Designing a minibinder for a bacteriocin immunity protein

The target is a bacteriocin immunity protein from Ligilactobacillus agilis, or possibly one domain of it: MTKITEAEIMNEVYDLILNANVTQDERAILVNFKDRVTAKNFANELMGLAAGLRQLGIKNLAAQKKMSPETSAFYKKIA

The starting binder has 77 residues: PLTPEEERERERALERYGEIYRRIKRLQREGRLTPEQNRRYTAAMGIIALAMQDLDVDSENDKRFLREVARELERAQ

Structure prediction before any mutation:
């Protein structure tokens, strides 16, 4: 089973931020993570990113909206 | 593609997740959860919301966590 590295996570975060299919709410969460994360706090900030995406899931469900396929796939890699 | 039996198992799992989601939402509305329970059960609601979108919970960690939450809710009855 292949383990996703911190470098791979950051690459995917940058790709998602630039992806046209990523929603504004998703992009805001990803940008906040990118702006806050350092090598020293990576694990804690990643937990916060996962929690933020879960909270967005609740918001989207209530609004009958869907998270983009790309962000959903990313969540599954970090969860 | 899923077999008919695998599809039925998925549907049953999603029904159980929906019950958990609604029960947690009711408990939160009633204000009867500790701050720790609120954090844990909100995380469970998020996992379920994402699973309902994708019709699956793929993460073994998320599945284990949801089972733990389900047991806690059963004990609270």
């Amino acid at each position: 089973m292949t383990k996703i590295t911190e470098a791979e996570i950051m690459n995917e975060v940058y790709d998602l931020i630039l992806n046209a299919n990523v929603t504004q709410d998703e992009r805001a969460i990803l940008v906040n993570f990118k702006d806050r994360v350092t090598a020293k706090n990576f694990a804690n900030e990643l937990m916060g990113l996962a929690a933020g995406l879960r909270q967005l899931g609740i918001k989207n469900l209530a609004a009958q909206k869907k998270m983009s396929p790309e962000t959903s796939a990313f969540y599954k890699k970090i969860a | 593609p899923l077999t008919p039996e695998e599809e039925r198992e998925r549907e049953r799992a999603l029904e159980r997740y929906g019950e958990i989601y609604r029960r947690i939402k009711r408990l939160q509305r009633e204000g009867r959860l500790t701050p720790e329970q609120n954090r844990r059960y909100t995380a469970a609601m998020g996992i379920i919301a994402l699973a309902m979108q994708d019709l699956d919970v793929d993460s073994e960690n998320d599945k284990r966590f949801l089972r733990e939450v389900a047991r806690e809710l059963e004990r609270a009855q």

The site on the target is mostly helical. Leu53, Arg54, Gln55, Gly57, Ile58 and Leu61 form one stretch, and Ser72, Tyr75 and Lys76 another, while Lys66, Met67 and Ala79 lie in loops. All the structures and outcomes here are computed, and none has been measured. Each candidate makes one or more replacements in the binder and is compared with the working design, the best one so far. We begin with a working design that has no reliable predicted placement on the target, so its residues cannot be assigned contacts.

1. The opening replacement is methionine 52 to tyrosine, in the binder's second helix. The candidate ranks about level with the working design and is not kept. The new ring rests against target Leu61, a reasonable hydrophobic partner, but this contact brings no clear gain.

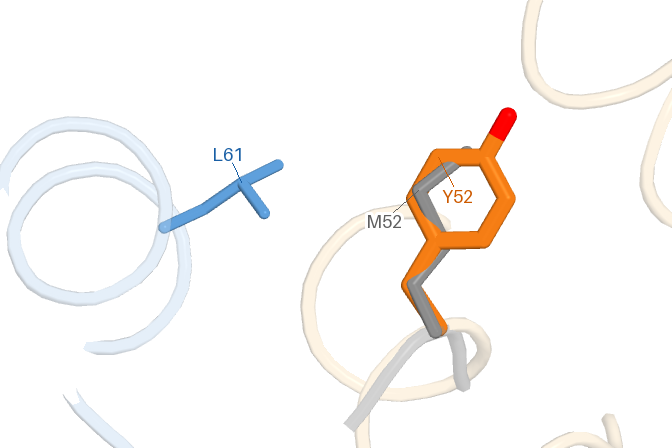
Methionine 52 to tyrosine beside target Leu61, with the old side chain gray, the new one orange and target residues blue. Throughout, dashed lines are the polar contacts of just the one model drawn; some don't hold up in repeat predictions, and the text doesn't count them.

2. In the third helix, aspartate 62 to threonine exchanges a negative charge for a small, branched polar group. The modelled interaction gets weaker. Placement remains uncertain, so contacts cannot explain the drop, though threonine is generally a mediocre helix former.

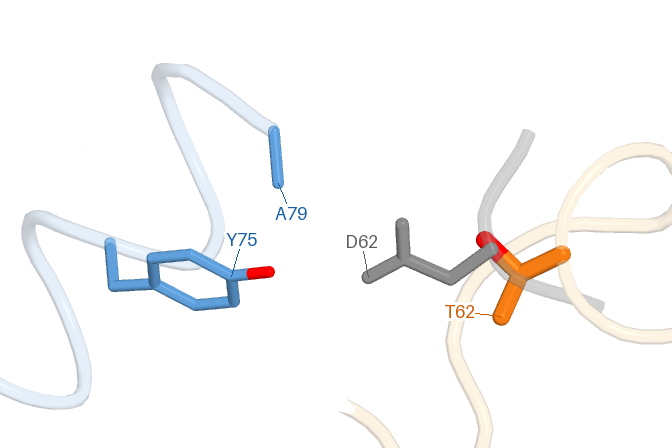
Aspartate 62 to threonine, with target Tyr75 and Ala79.

3. This candidate combines tyrosine 21 to serine in the first helix, glycine 46 to proline in the second, and aspartate 54 to asparagine in the loop that follows. It ranks lower and finds no dependable position on the target. Proline tends to disrupt a helix, but any of the replacements could be responsible.

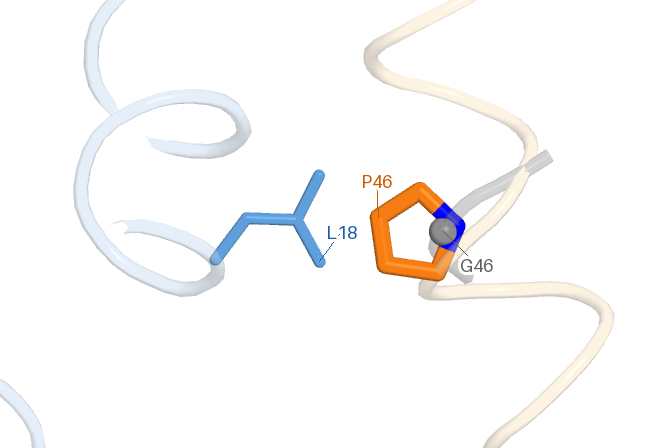
Glycine 46 to proline near target Leu18, with the earlier binder superimposed on the candidate's pose.

4. Tyrosine 21 to leucine comes with alanine 43 to glutamate, in the second helix, and aspartate 54 to glutamine. The set is computed to be unfavorable. With no trustworthy pose, we cannot separate the loss of an aromatic ring from the relocation of a negative charge.

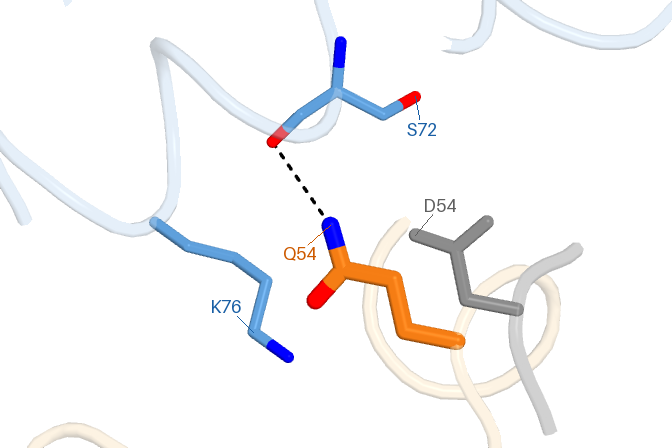
Aspartate 54 to glutamine, with target Ser72 and Lys76.

5. Leucine 50 to isoleucine keeps the size of a second-helix side chain but moves its branch toward the backbone. The ranking is essentially unchanged, and leucine stays. Ile50 lies against target Met67 and Tyr75, whose nonpolar surfaces plausibly suit either isomer.

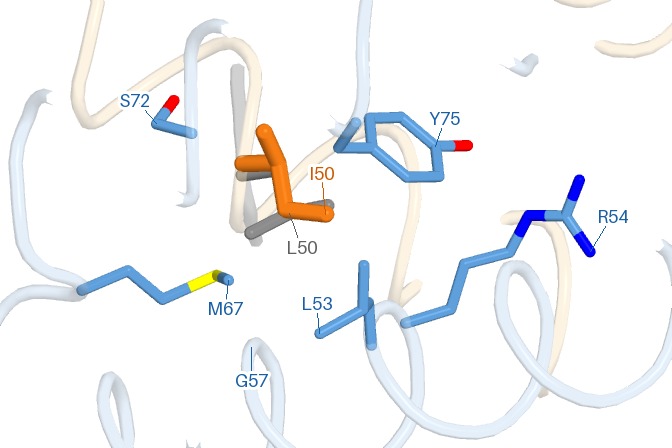
Leucine 50 to isoleucine among target Leu53, Arg54, Gly57, Met67, Ser72 and Tyr75.

6. Methionine 52 to histidine puts a polar ring in place of a flexible hydrophobic chain. The modelled interaction is about as strong as before, with no settled placement, and methionine is retained. Since tyrosine also makes little difference, position 52 appears tolerant in this background.

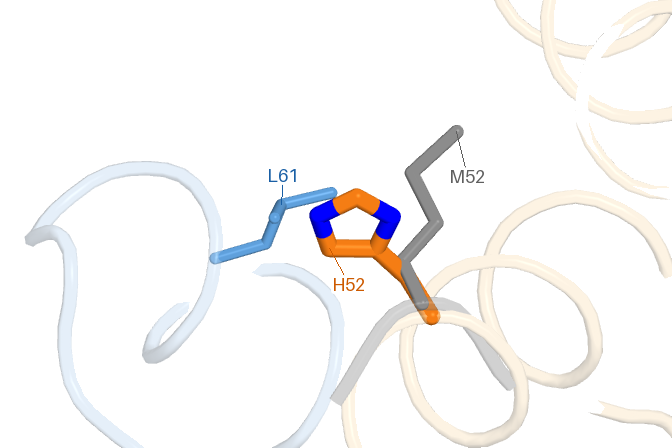
Methionine 52 to histidine, with target Leu61.

7. Near the end of the second helix, glutamine 53 to aspartate shortens the side chain and adds a charge. The candidate ranks much the same and is set aside. Neither design has a reliable pose, so the tie says little about what a formed interface would need here.

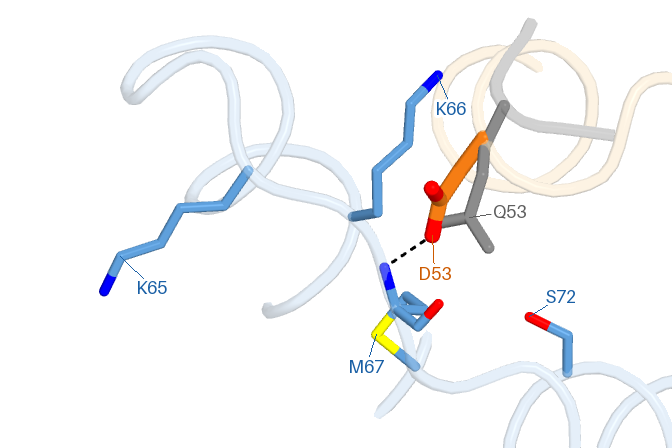
Glutamine 53 to aspartate, with target Lys65, Lys66, Met67 and Ser72.

8. Arginine 39 to glutamate and glycine 46 to aspartate make the second helix more acidic, while aspartate 58 to leucine removes a charge from the loop. Together they weaken the modelled interaction. The binder's position is still unresolved, and the cause is unclear.

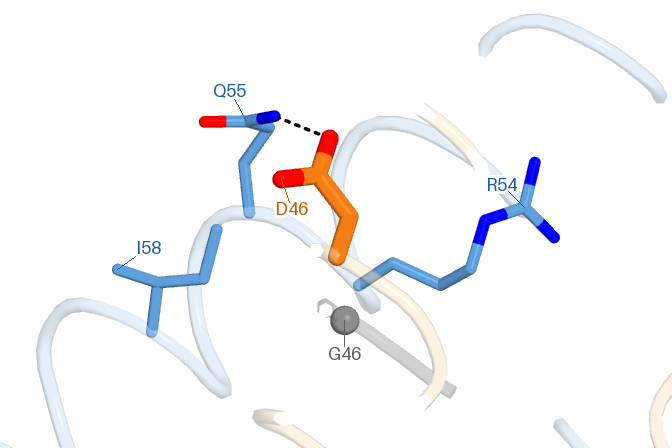
Glycine 46 to aspartate, with target Arg54, Gln55 and Ile58.

9. Methionine 45 to isoleucine and methionine 52 to phenylalanine, both in the second helix, accompany aspartate 54 to leucine. This candidate ranks below the working design. The added hydrophobic surface yields no credible pose, and the individual effects cannot be told apart.

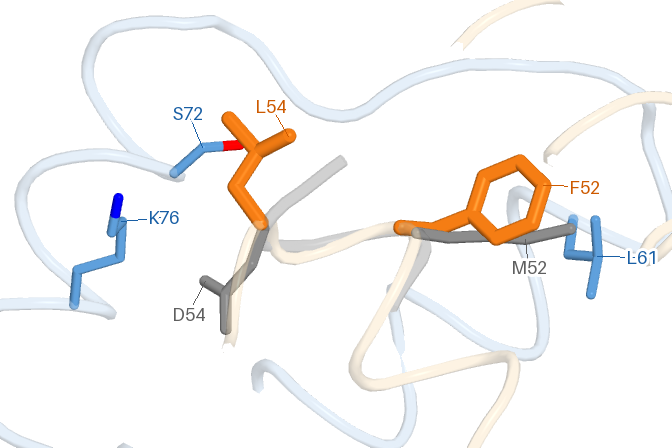
Aspartate 54 to leucine and methionine 52 to phenylalanine near target Leu61, Ser72 and Lys76, with the earlier binder overlaid on the candidate's pose.

10. Each helix receives a larger residue: tyrosine 21 to tryptophan, glutamine 53 to tyrosine and asparagine 61 to methionine. The combination is computed to be unfavorable. Crowding is conceivable, but the placement is too uncertain to show it.

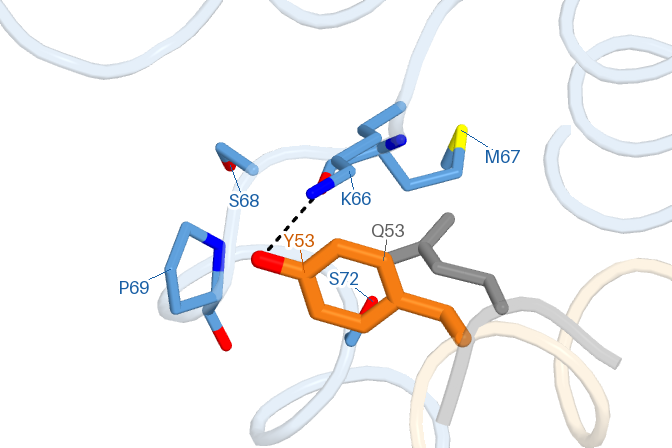
Glutamine 53 to tyrosine, with target Lys66, Met67, Ser68, Pro69 and Ser72.

11. Tyrosine 21 to glutamate is made alone. The candidate ranks lower, again without a dependable pose. Serine, leucine and tryptophan at this position also appear in lower-ranking candidates, which suggests a preference for tyrosine, although only glutamate isolates the effect.

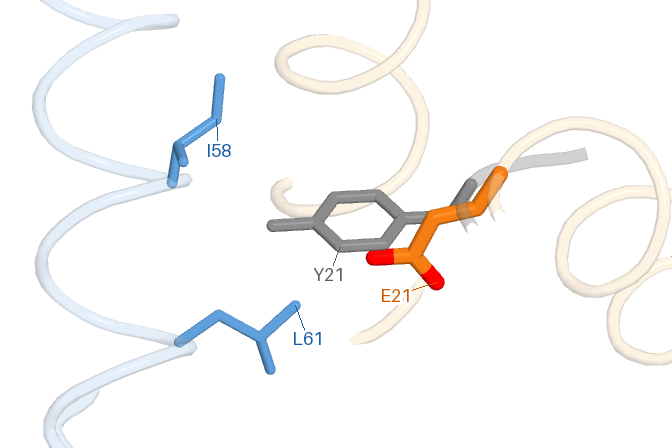
Tyrosine 21 to glutamate, with target Ile58 and Leu61.

12. Leucine 50 to lysine puts a charge on the second helix, while aspartate 54 to glutamate and aspartate 58 to glutamate lengthen acidic loop residues. The modelled interaction weakens and the placement stays doubtful. Lysine could be a poor match for the nonpolar surface seen in candidate 5, but the loop replacements may also contribute.

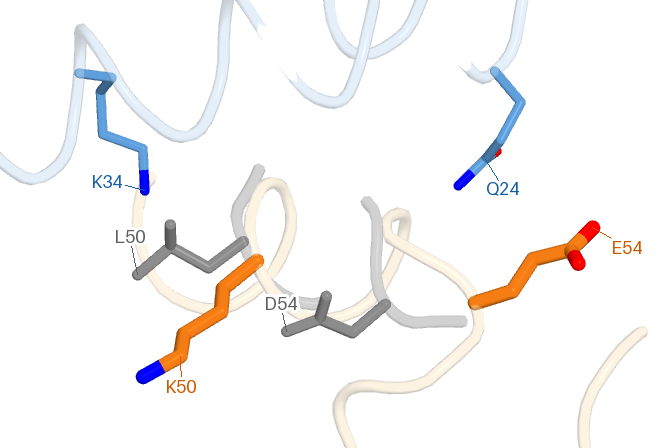
Leucine 50 to lysine and aspartate 54 to glutamate, with target Gln24 and Lys34 and the earlier binder superimposed on the candidate's pose.

13. Methionine 45 to isoleucine, part of candidate 9, now appears by itself. It is computed to be unfavorable, and there are no reliable contacts to interpret. Both residues are hydrophobic, so methionine's reach, flexibility or better fit to a helix may be what matters.

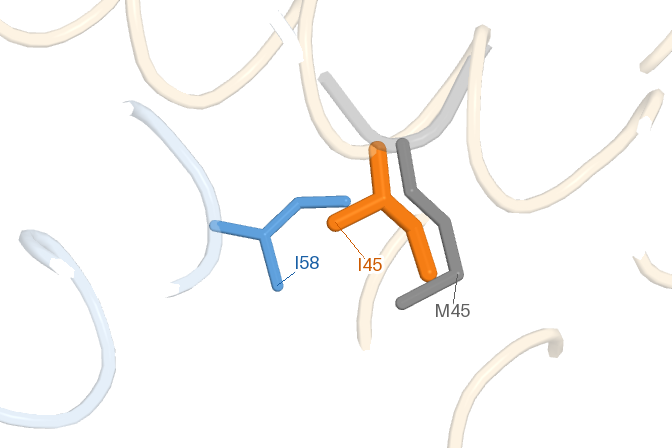
Methionine 45 to isoleucine, with target Ile58.

14. Leucine 55 to proline falls in the loop between the second and third helices, where the leucine has no assignable contacts. The candidate ranks far higher and becomes the working design. It has a defined place on the target, with its second helix against the site, yet Pro55 itself makes no consistent contact. The benefit is probably indirect: proline restricts the backbone and may hold the neighboring residues in a useful arrangement.

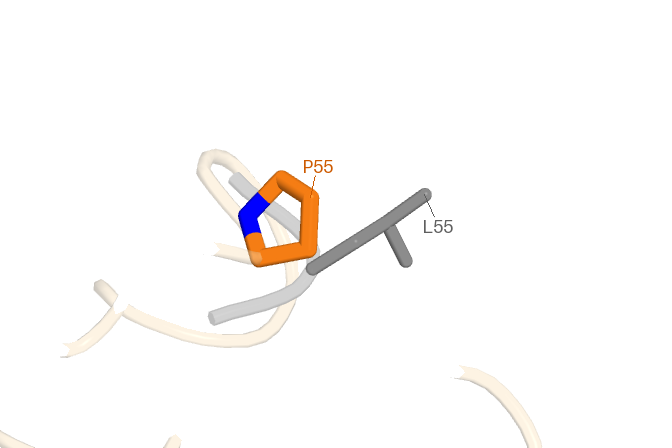
Leucine 55 to proline, with no target residue near enough to draw.

15. Leucine 50 to valine shortens a side chain that, in the working design, nestles against target Arg54, Gly57, Met67 and Tyr75. The modelled interaction gets much weaker, and the reliable placement is lost. Valine may be too short to fill this space. That would fit the tie with the larger isoleucine, although that comparison predates Pro55.

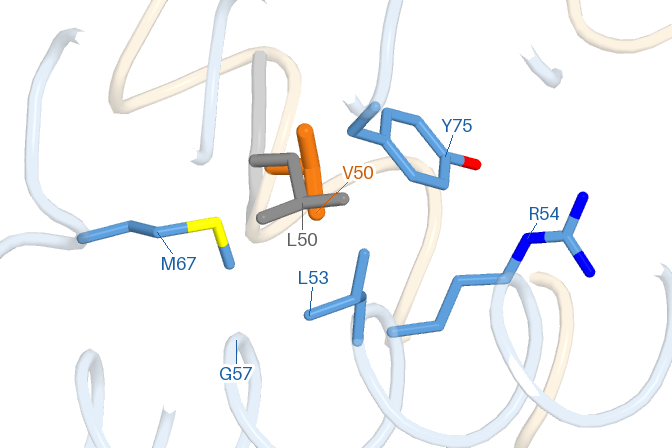
Leucine 50 to valine among target Leu53, Arg54, Gly57, Met67 and Tyr75.

16. This candidate makes alanine 49 to methionine, glutamine 53 to aspartate and aspartate 54 to lysine. Binder Ala49 sits against target Gly57, Ile58 and Leu61. Binder Gln53 lies along target Lys66 and Met67 and hydrogen-bonds to the Met67 backbone, while binder Asp54 only grazes target Ser72 and Lys76. The set is computed to be strongly unfavorable, and no dependable pose remains. Methionine may crowd a close approach between helices, aspartate may miss the hydrogen bond, and lysine may repel Lys76, but none of these is tested separately in this background.

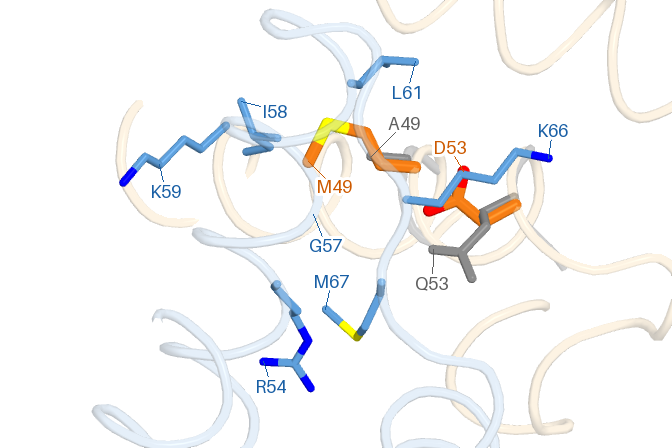
Alanine 49 to methionine and glutamine 53 to aspartate, overlaid on the working design's pose with target Arg54, Gly57, Ile58, Lys59, Leu61, Lys66 and Met67.

17. Threonine 42 to glycine removes a second-helix side chain that just brushes target Gln55 and Ile58. The candidate ranks lower. Gly42 keeps those faint contacts, but others shift: binder Gln53 gains a hydrogen bond to the backbone of target Lys65 and stops packing against Met67, and binder Ser59 leaves target Ala79. Glycine may loosen the helix enough to disturb distant parts of the interface.

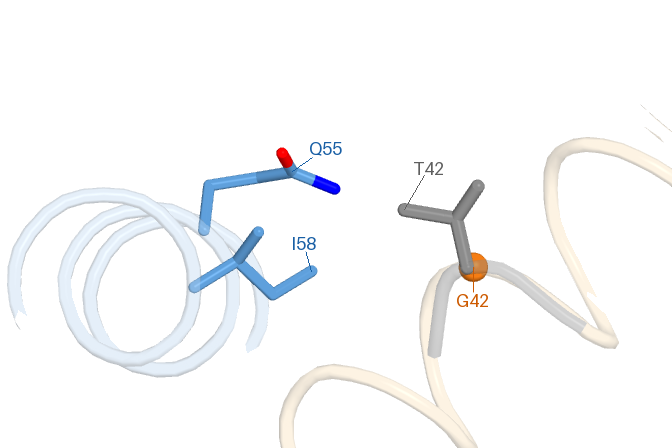
Threonine 42 to glycine, with target Gln55 and Ile58.

18. Alanine 49 to proline and glutamine 53 to phenylalanine alter the residues facing target Gly57, Ile58 and Leu61, and Lys66 and Met67, respectively. They come with serine 59 to asparagine, in the loop, where the serine touches target Ala79. The candidate ranks far lower and has no secure placement. Proline could distort the helix, and phenylalanine's side chain cannot make glutamine's hydrogen bond, though the cost cannot be assigned to any one replacement.

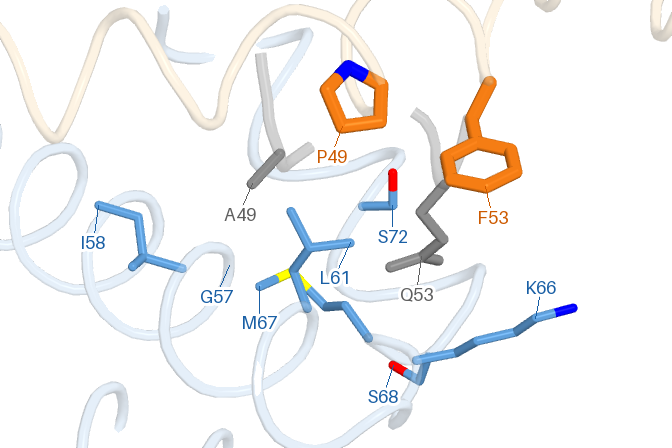
Glutamine 53 to phenylalanine and alanine 49 to proline, overlaid on the working design's pose with target Gly57, Ile58, Leu61, Lys66, Met67, Ser68 and Ser72.

19. Aspartate 58 to proline, in the loop, joins phenylalanine 65 to leucine and arginine 71 to glutamate, in the third helix. None of the old residues contacts the target consistently. The modelled interaction gets much stronger, and this candidate becomes the working design. The new residues also lack persistent target contacts, so direct interactions do not explain the gain. A stiffer loop, altered internal packing or a shift in charge could each contribute.

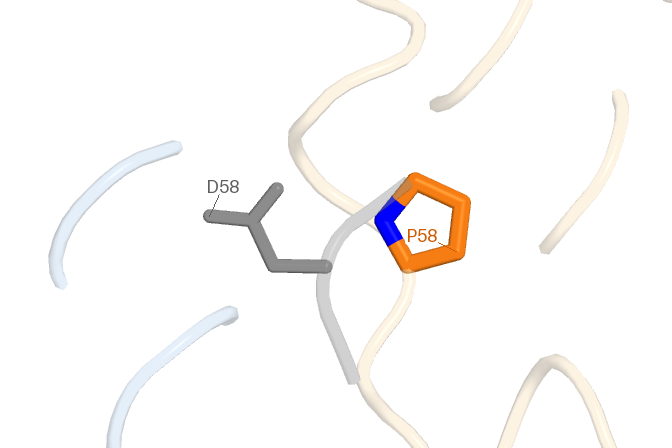
Aspartate 58 to proline, with the earlier binder superimposed on the candidate's pose and no target residue near enough to draw.

The best design overall is candidate 19, which carries Pro55, Pro58, Leu65 and Glu71. It ranks far higher than the start and has a confidently predicted interface. Its sequence is: PLTPEEERERERALERYGEIYRRIKRLQREGRLTPEQNRRYTAAMGIIALAMQDPDVPSENDKRLLREVAEELERAQ

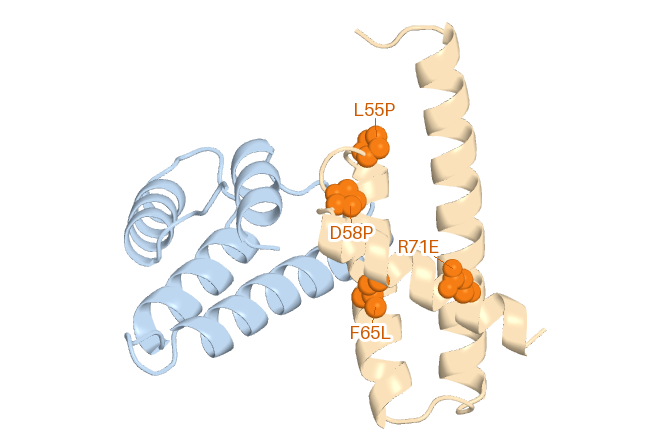
The final complex, with the target pale blue, the binder pale orange and side chains that differ from the start shown as orange spheres.

Against this target, the predictions favor a second helix that fits closely to a largely nonpolar surface. Binder Ala49 offers a small side chain to target Gly57, Ile58 and Leu61, and binder Leu50 supplies a larger hydrophobic one to target Arg54, Met67 and Tyr75. Alongside them, the binder's flexible Met45 meets target Ile58 and its aromatic Tyr21 meets target Leu61.

Polar contacts and the loop complete the modelled interface. Binder Gln53 lies along target Lys66 and Met67 and hydrogen-bonds to the Met67 backbone, and the backbone of binder Asp56 hydrogen-bonds to target Lys76. Target Tyr75 is met by the binder's hydrophobic Val57 and by its Asp62, which both packs and hydrogen-bonds there. The binder's small Ser59 rests on target Ala79.

The predictions favor keeping these residues and supporting them with proline at 55, along with Pro58, Leu65 and Glu71 as a group. They disfavor valine at 50, glycine at 42 and, in the starting background, glutamate at 21, isoleucine at 45 and threonine at 62. Bulk or proline at 49 and the loss of glutamine at 53 also look risky, though that evidence comes from combined replacements. The large predicted gains all arise at positions without lasting target contacts, so the residues that shape the binder deserve as much attention as those that touch the site.